# Side-chain swaps in an antibody Fv against the mite allergen Gly d 2.01

An exposed isoleucine, on a strand where hydrophobic and acidic residues mingle, marked the chosen site on Gly d 2.01, a group 2 allergen of the mite Glycyphagus domesticus. All structures and binding effects here were computed, and none was measured experimentally.

Target sequence: GKMNFTDCGHNEIKELSVSNCTGNYCVIHRGKPLTLDAKFDANQDTASVGLVLTAIIDGDIAIDIPGLETNACKLMKCPIRKGEHQELIYNIGEIPDATPEIKAKVKAQLIGEHGVLACGWVDGEVQE

Starting Fv: VH: EVTLKESGPALVKPTQTLTLTCTFSGFSRSISKIGVGWIRQPPGKALEWLANIGPKDEKYYNPSLKNRLTISKDTSKNQVVLTMTNMDPVDTATYYCARVFSNTAFVWGQGTMVTVSS VL: DIQMTQSPSSLSASVGDRVTITCLASEDIKNKLAWYQQKPGKAPKLLIYAVIFRLSGVPSRFSGSGSGTDYTLTISSLQPEDFATYYCQQGYRYPTTFGGGTKVEIK

This is the structural model for those sequences.
């Protein structure tokens, strides 16, 4: 559902939805599919877009989330032009069984040729 | 960024008590909410866990050291203190303090070498 | 106590080689396994937490795998800066315990 995310860019993200979550805090269960849907307005012309997902644990320790697609052009249309409304849809699938029950801030960044294209974060946790 | 620094004597005589202090700096919040551990490494040998103190002041000790260890927090000074009694030359090691990360792993300070000899 | 048996105790490899280090736990540790890199005269550095989760800034050539009692650290293409001693550690039960280390030397 629709998330009350925190912007870390310049308000490019207009809507962020996470499957089986809504509001300010996302509880993710192992074994349930996870889909990310981000709608944003492009701030640059770019032929390439990278996706970076970072978990920030214990307030300051950053962990790279393994096994994720980093080429956002597989998840949205590229190239993009400044001012275009864009949508990224990522069906991540089930999170790894090794994932501990933790609380984290998850930050999502889209990176174009000219810098950060979009940035947002959500607080959440992993449960069984 | 939070940093950890170990301090204490570089040389201790056998039978004396070692007191080591771990000082946190660059820190905007109290250490009362984080776990801290101590690990040692004799020269050229593997790592050995000594003790942990958790966010709720819960204390855990390596049972092989049979009540030689005491760990405590002094939150007013942002310090964690380890005391080890009845030192012996086999206790010569580098002593590390570490932040306990998610109750399972360690993010380490730089370490301090302690030599036990007459 | 949970024993962590690490193998090999040492290895030599060439730059560009794939290197595999194994850690065996004496009982199921429920994926509560970490990997550390230690260079001479330096503190251990946490590389991988909970079997597969790499800390930000750790090169992507480092990866972890395994479950139950059997765990593996892989360096997909060894670089000159990777010579070090590597340790595994279980955080499932007190006393927390470390493997004996694997010294990686570059030919």
């Amino acid at each position: 559902g629709k998330m009350n995310f925190t912007d870390c860019g310049h308000n490019e993200i207009k809507e962020l939805s996470v499957s089986n979550c809504t509001g300010n805090y996302c509880v993710i269960h192992r074994g349930k599919p996870l889909t990310l849907d981000a709608k944003f307005d492009a701030n640059q012309d770019t032929a390439s877009v990278g996706l970076v997902l970072t978990a920030i644990i214990d307030g300051d320790i950053a962990i790279d989330i393994p096994g994720l697609e980093t080429n956002a052009c597989k998840l949205m249309k590229c190239p993009i032009r400044k001012g275009e409304h864009q949508e990224l849809i990522y069906n991540i699938g089930e999170i790894p069984d090794a994932t501990p029950e933790i609380k984290a801030k998850v930050k999502a960044q889209l990176i174009g040729e000219h810098g950060v294209l979009a940035c947002g974060w959500v607080d959440g946790e992993v449960q069984e | 960024e939070v940093t950890l620094k170990e301090s204490g004597p570089a040389l201790v005589k056998p039978t004396q008590t070692l007191t080591l202090t771990c000082t946190f700096s660059g820190f905007s919040r109290s250490i009362s909410k984080i776990g801290v551990g101590w690990i040692r490494q004799p020269p050229g040998k593997a790592l050995e866990w000594l003790a942990n103190i958790g966010p709720k002041d819960e204390k855990y000790y390596n049972p092989s050291l049979k009540n030689r260890l005491t760990i405590s927090k002094d939150t007013s000074k942002n310090q964690v203190v380890l005391t080890m009694t009845n030192m012996d030359p086999v206790d010569t090691a580098t002593y590390y303090c570490a932040r306990v990360f998610s109750n399972t792993a360690f993010v380490w300070g730089q370490g301090t070498m302690v030599t036990v000899s007459s | 106590d949970i024993q962590m048996t690490q193998s090999p105790s040492s290895l030599s490899a060439s730059v560009g080689d794939r290197v595999t280090i194994t850690c065996l736990a004496s009982e199921d540790i429920k994926n509560k396994l970490a990997w550390y890199q230690q260079k001479p005269g330096k503190a251990p550095k946490l590389l991988i937490y909970a079997v597969i989760f790499r800390l930000s800034g750790v090169p992507s050539r480092f990866s972890g795998s395994g479950s139950g009692t059997d765990y593996t650290l892989t360096i997909s293409s060894l670089q000159p800066e990777d010579f070090a001693t590597y340790y595994c550690q279980q955080g499932y039960r007190y006393p927390t315990t470390f493997g004996g280390g694997t010294k990686v030397e570059i030919k």

Numbering is sequential along each chain, and binder residues are marked heavy or light. That isoleucine, target Ile63, initially lay against light Tyr49, Phe53 and Leu55. Light CDR-L2 also reached the target loop from Pro96 to Pro100, while heavy CDR-H3 met the acidic turn around target Asp58 and Asp60.

## 1. Heavy Phe101Leu/light Leu55Gln

Heavy Phe101 contacted target Ile57, Ile61 and Ile63, and light Leu55 touched target Ile63. With both swaps, affinity was predicted to rise slightly, making this the best design so far. Heavy Leu101 met target Asp58 and Ile61, light Gln55 only grazed the strand, and heavy Ser102 gained a hydrogen bond to target Asp58. Neither swap could be credited separately.

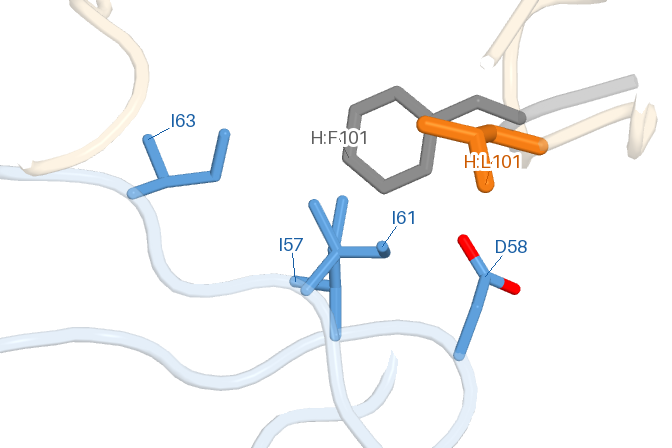
Heavy Phe101Leu (old side chain gray, new orange) is shown with target Ile57, Asp58, Ile61 and Ile63 (blue). These views use one predicted model apiece and draw its polar contacts as dashes; the description keeps to bonds found in a majority of the models.

## 2. Heavy Asn103Met/light Tyr49Ile/light Gln55Trp

Heavy Asn103 had no lasting contact, light Tyr49 lay against target Ile57, Ile63 and Ile102, and light Gln55 skimmed the strand. The mutant showed far poorer predicted binding and was dropped. No reliable pose emerged, though shrinking the tyrosine and adding a bulky tryptophan may have spoiled the fit.

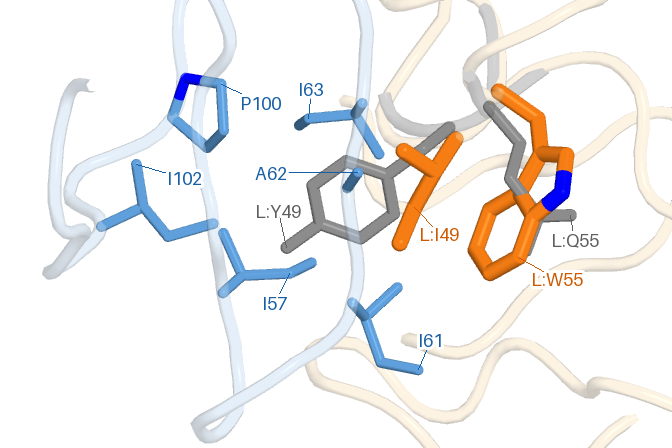
Light Tyr49Ile/Gln55Trp is shown with target Ile57, Ile61, Ile63 and Ile102.

## 3. Heavy Leu101Phe

Heavy Leu101 rested on target Asp58 and Ile61. Our model estimated that restoring phenylalanine greatly diminished binding, so leucine stayed. The Fv could not be placed with confidence. Phenylalanine had been accommodated alongside light Leu55, suggesting that its fit depended on that position.

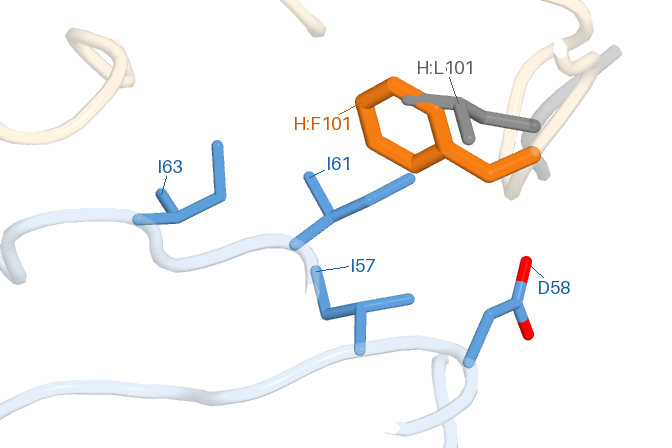
Heavy Leu101Phe appears with target Ile57, Asp58, Ile61 and Ile63.

## 4. Light Phe53Tyr

Light Phe53 covered target Ile63, Pro66 and Pro100. The swap left the predicted hold neither clearly tighter nor looser and was not kept. Tyrosine added a hydrogen bond to target Thr99, perhaps offset by the loss of those between heavy Ser102 and target Asp58.

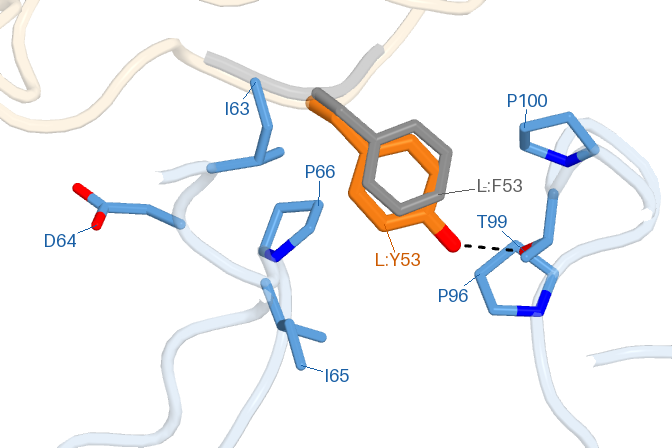
Light Phe53Tyr is shown with target Ile63, Pro66, Thr99 and Pro100.

## 5. Light Asn31Tyr/Ile52Ala

Light Asn31 grazed target Ala98, and light Ile52 contacted target Pro66. With both swaps, affinity was expected to fall sharply, and the pair was discarded. The pose was uncertain. Alanine may have removed useful hydrophobic contact, but this mutant did not separate the swaps.

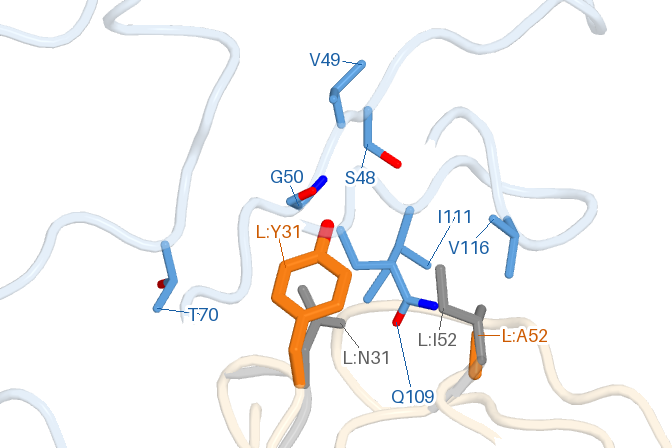
Light Asn31Tyr/Ile52Ala is shown with target Val49, Thr70 and Ile111, the old binder overlaid on the new pose.

## 6. Light Val51Ala/Phe53Tyr/Tyr92Asn

Light Val51 and Tyr92 lacked steady contacts, whereas light Phe53 lay over target Ile63, Pro66 and Pro100. The mutant showed poorer computed binding and was set aside. Light Tyr53 again hydrogen-bonded to target Thr99, and the other new residues stayed unengaged. Since Phe53Tyr alone was neutral, its companions probably carried the cost, perhaps by altering loop support.

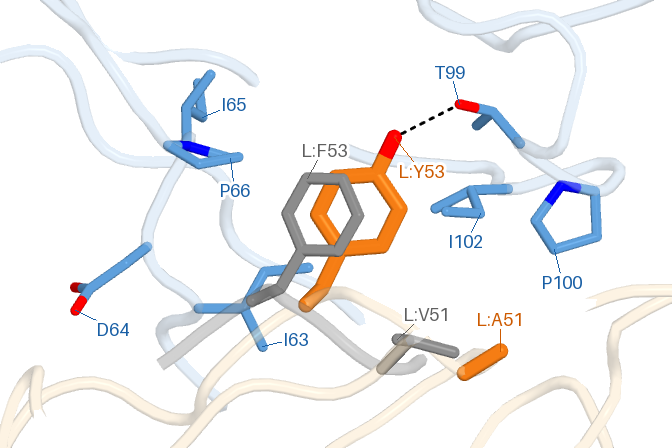
Light Val51Ala/Phe53Tyr appears with target Ile63, Pro66, Thr99 and Ile102.

## 7. Heavy Val107Leu/light Asn31Tyr/light Phe53Met

Heavy Val107 brushed target Ile61, light Asn31 brushed target Ala98, and light Phe53 covered target Ile63, Pro66 and Pro100. Our model estimated that the swaps diminished binding, and none was retained. Heavy Leu107 met target Ile61, and light Tyr31 hydrogen-bonded to target Arg30 and Glu101. However, light Met53 lost target Pro100, and heavy Glu1 approached the like-charged target Asp60. Either might have outweighed the gains.

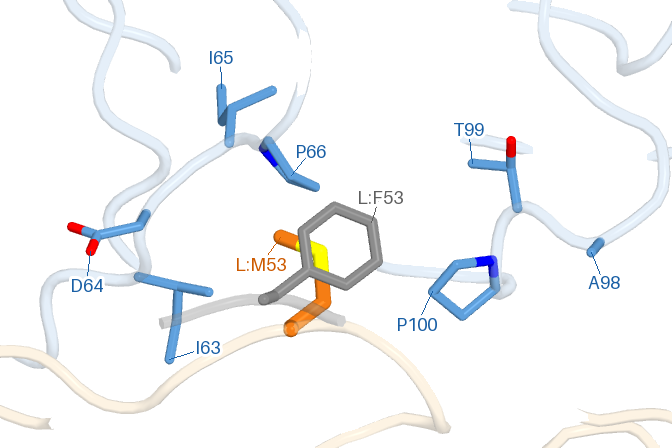
Light Phe53Met is shown with target Ile63, Pro66 and Pro100.

## 8. Light Asn31Tyr

Light Asn31 made only marginal contact with target Ala98. This single swap tightened the predicted hold and gave the best design so far. Tyrosine lay against target Asp97 and Ala98, and light Val51 also reached that alanine. The larger ring probably covered loop surface that asparagine could scarcely reach, a benefit hidden in mutants 5 and 7.

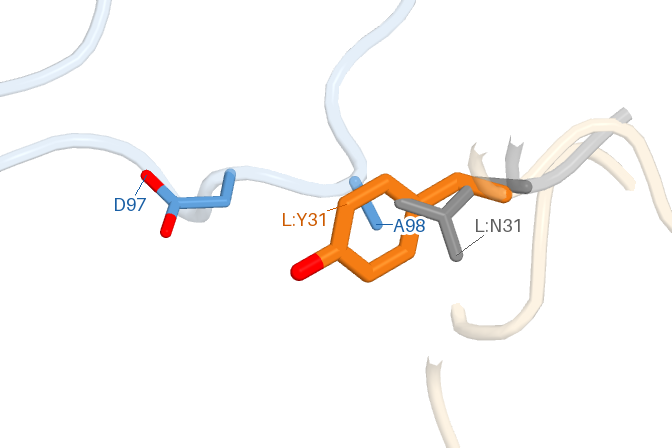
Light Asn31Tyr appears with target Asp97 and Ala98.

## 9. Heavy Val100Ile/light Phe53Tyr

Heavy Val100 grazed target Asp58, and light Phe53 contacted target Ile63, Pro66, Thr99 and Pro100. With these swaps, affinity was predicted to fall, so neither was kept. Isoleucine added no contact, while tyrosine hydrogen-bonded to target Thr99 but left Pro100. Given tyrosine's earlier neutrality, extra bulk within CDR-H3 was the likelier cause.

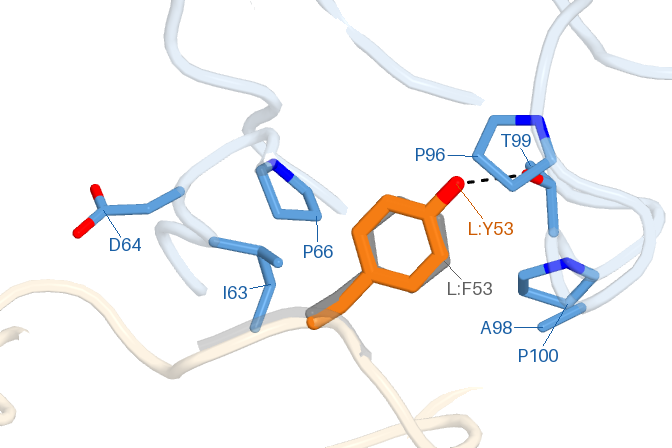
Light Phe53Tyr is shown with target Ile63, Pro66, Thr99 and Pro100.

## 10. Light Ile52Leu

Light Ile52 touched target Pro66, Pro96 and Ala98. The mutant showed essentially unchanged predicted binding and was not adopted. Leucine lost target Pro66 but kept the others, suggesting some tolerance for a different aliphatic shape.

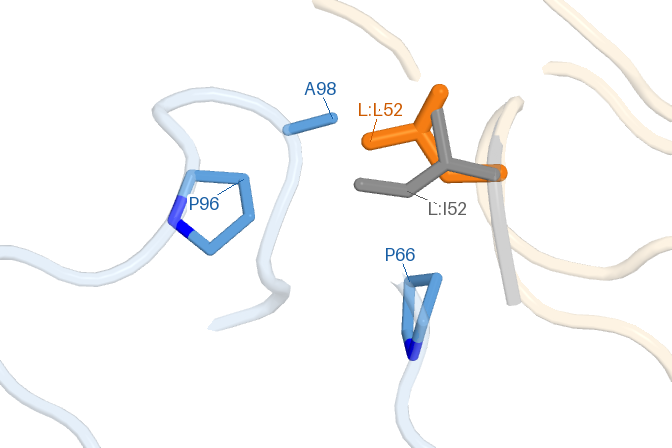
Light Ile52Leu appears with target Pro66, Pro96 and Ala98.

## 11. Heavy Val100Ile/light Ile52Leu

Heavy Val100 skimmed target Asp58, and light Ile52 met target Pro66, Pro96 and Ala98. Our model estimated that the pair diminished binding, and it was dropped. Leucine behaved as it had alone, again implicating heavy Ile100, although that residue's faint contact with target Asp58 did not explain the loss.

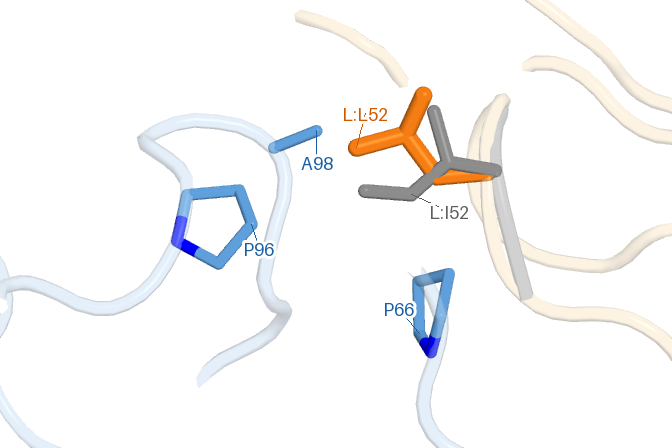
Light Ile52Leu is shown with target Pro66, Pro96 and Ala98.

## 12. Heavy Ser102Arg/light Phe53Tyr/light Gln55Leu

Heavy Ser102 grazed target Asp58 and Ile102, light Phe53 covered target Ile63, Pro66, Thr99 and Pro100, and light Gln55 skimmed the strand. Together the swaps made the predicted hold far tighter, giving the best design so far.

Heavy Arg102 hydrogen-bonded to the backbone of target Glu101 and lay against target Ile102. Light Tyr53 bonded to target Thr99, and light Leu55 settled on target Ile61 and Ile63. Arginine's reach and leucine's match to the nonpolar strand plausibly both helped, but their shares were unresolved.

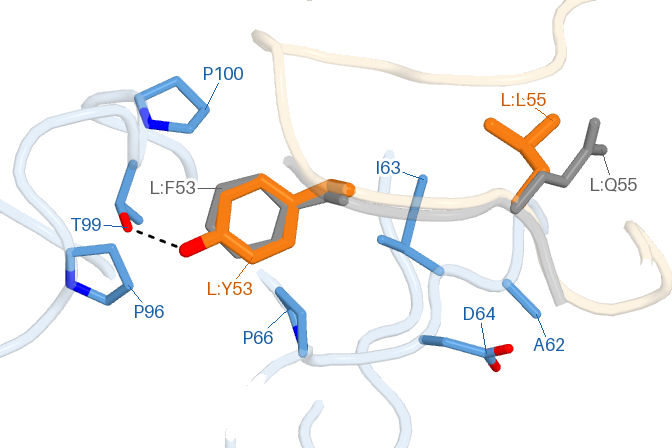
Light Phe53Tyr/Gln55Leu appears with target Ala62, Ile63, Pro66 and Thr99.

## 13. Light Leu55Tyr

Light Leu55 spanned target Ile61 and Ile63. With tyrosine there, affinity was expected to fall steeply, so leucine remained. Tyrosine kept only target Ile61, and heavy Arg99 lost its salt bridge and hydrogen bond to target Asp58. The ring was probably too large to fit without disturbing CDR-H3.

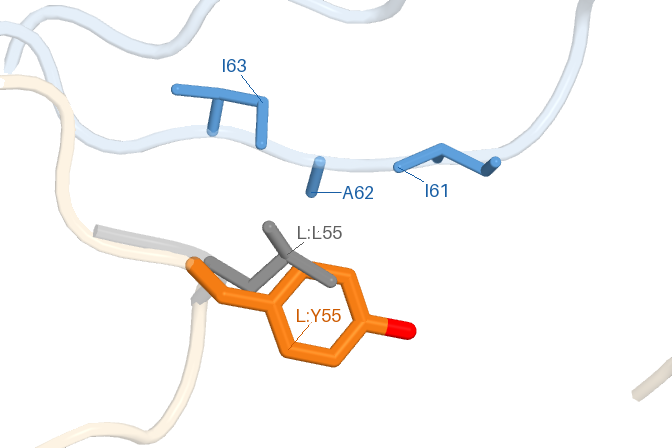
Light Leu55Tyr is shown with target Ile61, Ala62 and Ile63.

## 14. Heavy Leu101Trp

Heavy Leu101 contacted target Asp58 and Ile61. The mutant showed much poorer modelled binding and was rejected. Tryptophan touched target Ile57 and Ile61 and hydrogen-bonded to Asp58, but heavy Arg99 lost its contacts with target Asp58 and Ile61. The indole apparently displaced more valuable interactions than it supplied.

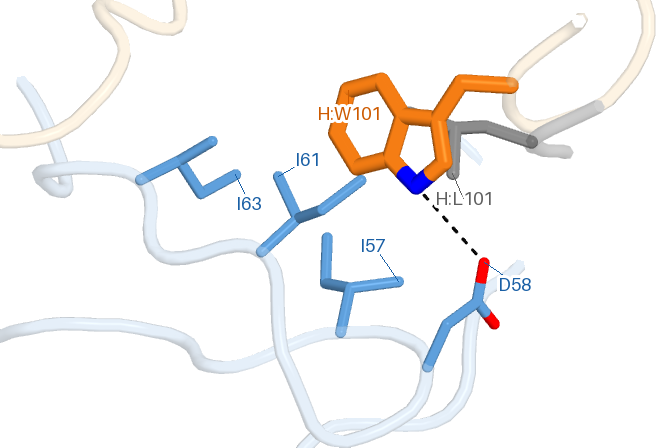
Heavy Leu101Trp appears with target Ile57, Asp58, Ile61 and Ile63.

## 15. Heavy Asn103Lys/light Leu55Ile

Heavy Asn103 brushed target Pro100, and light Leu55 rested on target Ile61 and Ile63. Our model estimated that the swaps diminished binding, and both were discarded. Lysine found no stable partner, and isoleucine only grazed the strand. Branching nearer the backbone may have weakened packing, though a cost from lysine could not be excluded.

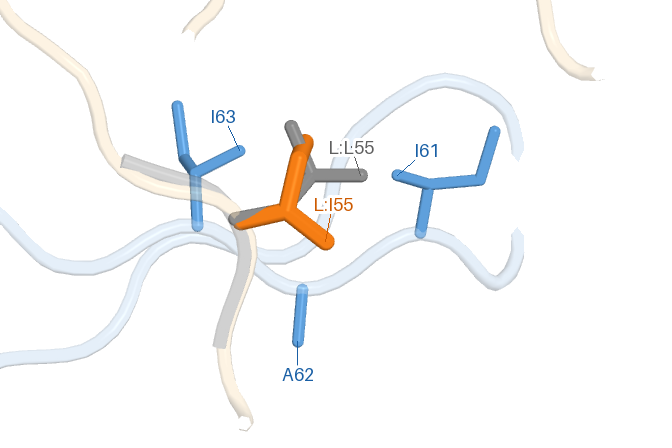
Light Leu55Ile is shown with target Ile61, Ala62 and Ile63.

## 16. Heavy Arg102Gln

Heavy Arg102 engaged target Ile102 and the backbone of target Glu101. The swap loosened the predicted hold, so arginine stayed. Glutamine kept target Ile102 but bonded to Asp58 instead of Glu101, and heavy Arg99 lost its salt bridge to target Asp58. Arginine's length and charge probably suited this acidic neighbourhood better.

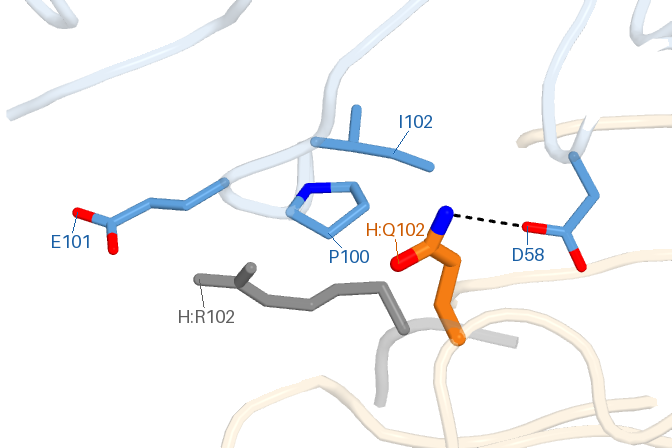
Heavy Arg102Gln appears with target Asp58, Glu101 and Ile102.

## 17. Heavy Lys56Asp

Heavy Lys56, in CDR-H2, had no persistent contact with the target. With aspartate there, affinity was predicted to fall sharply, and lysine was retained. Aspartate made no contact either, yet heavy Arg99 lost its salt bridge to target Asp58, and heavy Arg99 and Leu101 both left target Ile61. The effect seemed indirect, possibly through repulsion from the acidic site or altered loop shape.

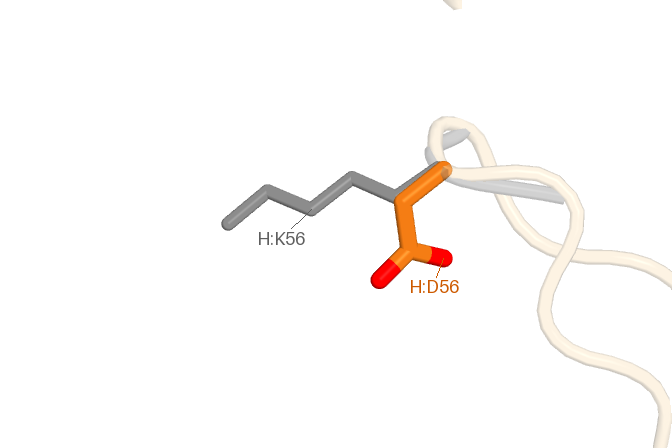
Heavy Lys56Asp is shown with the old binder overlaid on the new pose and no target residue near enough to draw.

## 18. Heavy Arg102Ser/light Ile52Leu/light Tyr53Phe

Heavy Arg102 engaged target Glu101 and Ile102, light Ile52 touched target Pro66, Pro96 and Ala98, and light Tyr53 bonded to target Thr99. The mutant showed far poorer predicted binding and was dropped. Serine turned to target Asp58, the hydrogen bonds to target Glu101 and Thr99 vanished, and light Tyr31 and Leu52 shifted to target Pro100. Losing these anchors together probably let the target loop slip.

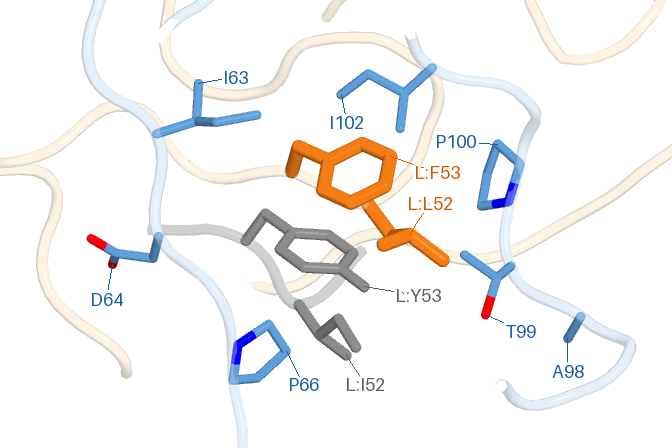
Light Ile52Leu/Tyr53Phe appears with target Ile63, Pro66, Thr99 and Pro100.

## What the predictions favored

Mutant 12 was the best overall, with far better predicted binding than the start and a confidently modelled interface. It carried heavy Phe101Leu/Ser102Arg and light Asn31Tyr/Phe53Tyr, with light Leu55 restored.

Final Fv: VH: EVTLKESGPALVKPTQTLTLTCTFSGFSRSISKIGVGWIRQPPGKALEWLANIGPKDEKYYNPSLKNRLTISKDTSKNQVVLTMTNMDPVDTATYYCARVLRNTAFVWGQGTMVTVSS VL: DIQMTQSPSSLSASVGDRVTITCLASEDIKYKLAWYQQKPGKAPKLLIYAVIYRLSGVPSRFSGSGSGTDYTLTISSLQPEDFATYYCQQGYRYPTTFGGGTKVEIK

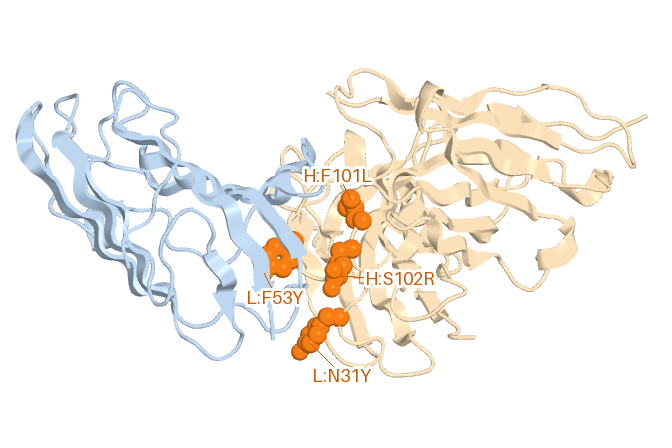
The final complex is shown with the target pale blue, the binder pale orange and side chains differing from the start as orange spheres.

The predictions favored closely fitted hydrophobic cover for target Ile61 and Ile63, supplied by heavy Leu101 and light Tyr49 and Leu55. Alongside it, light Arg54 and Ser56 paired backbones with target Asp64 and Ala62. Long, basic side chains suited the acidic rim, with heavy Arg99 bridging target Asp58 and Asp60 and heavy Arg102 reaching the target Glu101 backbone. The target loop from Pro96 to Pro100 favored tyrosine at light 31, an aliphatic residue at light 52 and an aromatic at light 53, where the hydroxyl alone brought no clear gain.

The predictions disfavored large aromatics at heavy 101 or light 55, an acidic residue at heavy 56 and, less certainly, isoleucine at heavy 100. Designs that cost heavy Arg99 its hold on target Asp58 were predicted to bind more weakly even when they gained contacts elsewhere.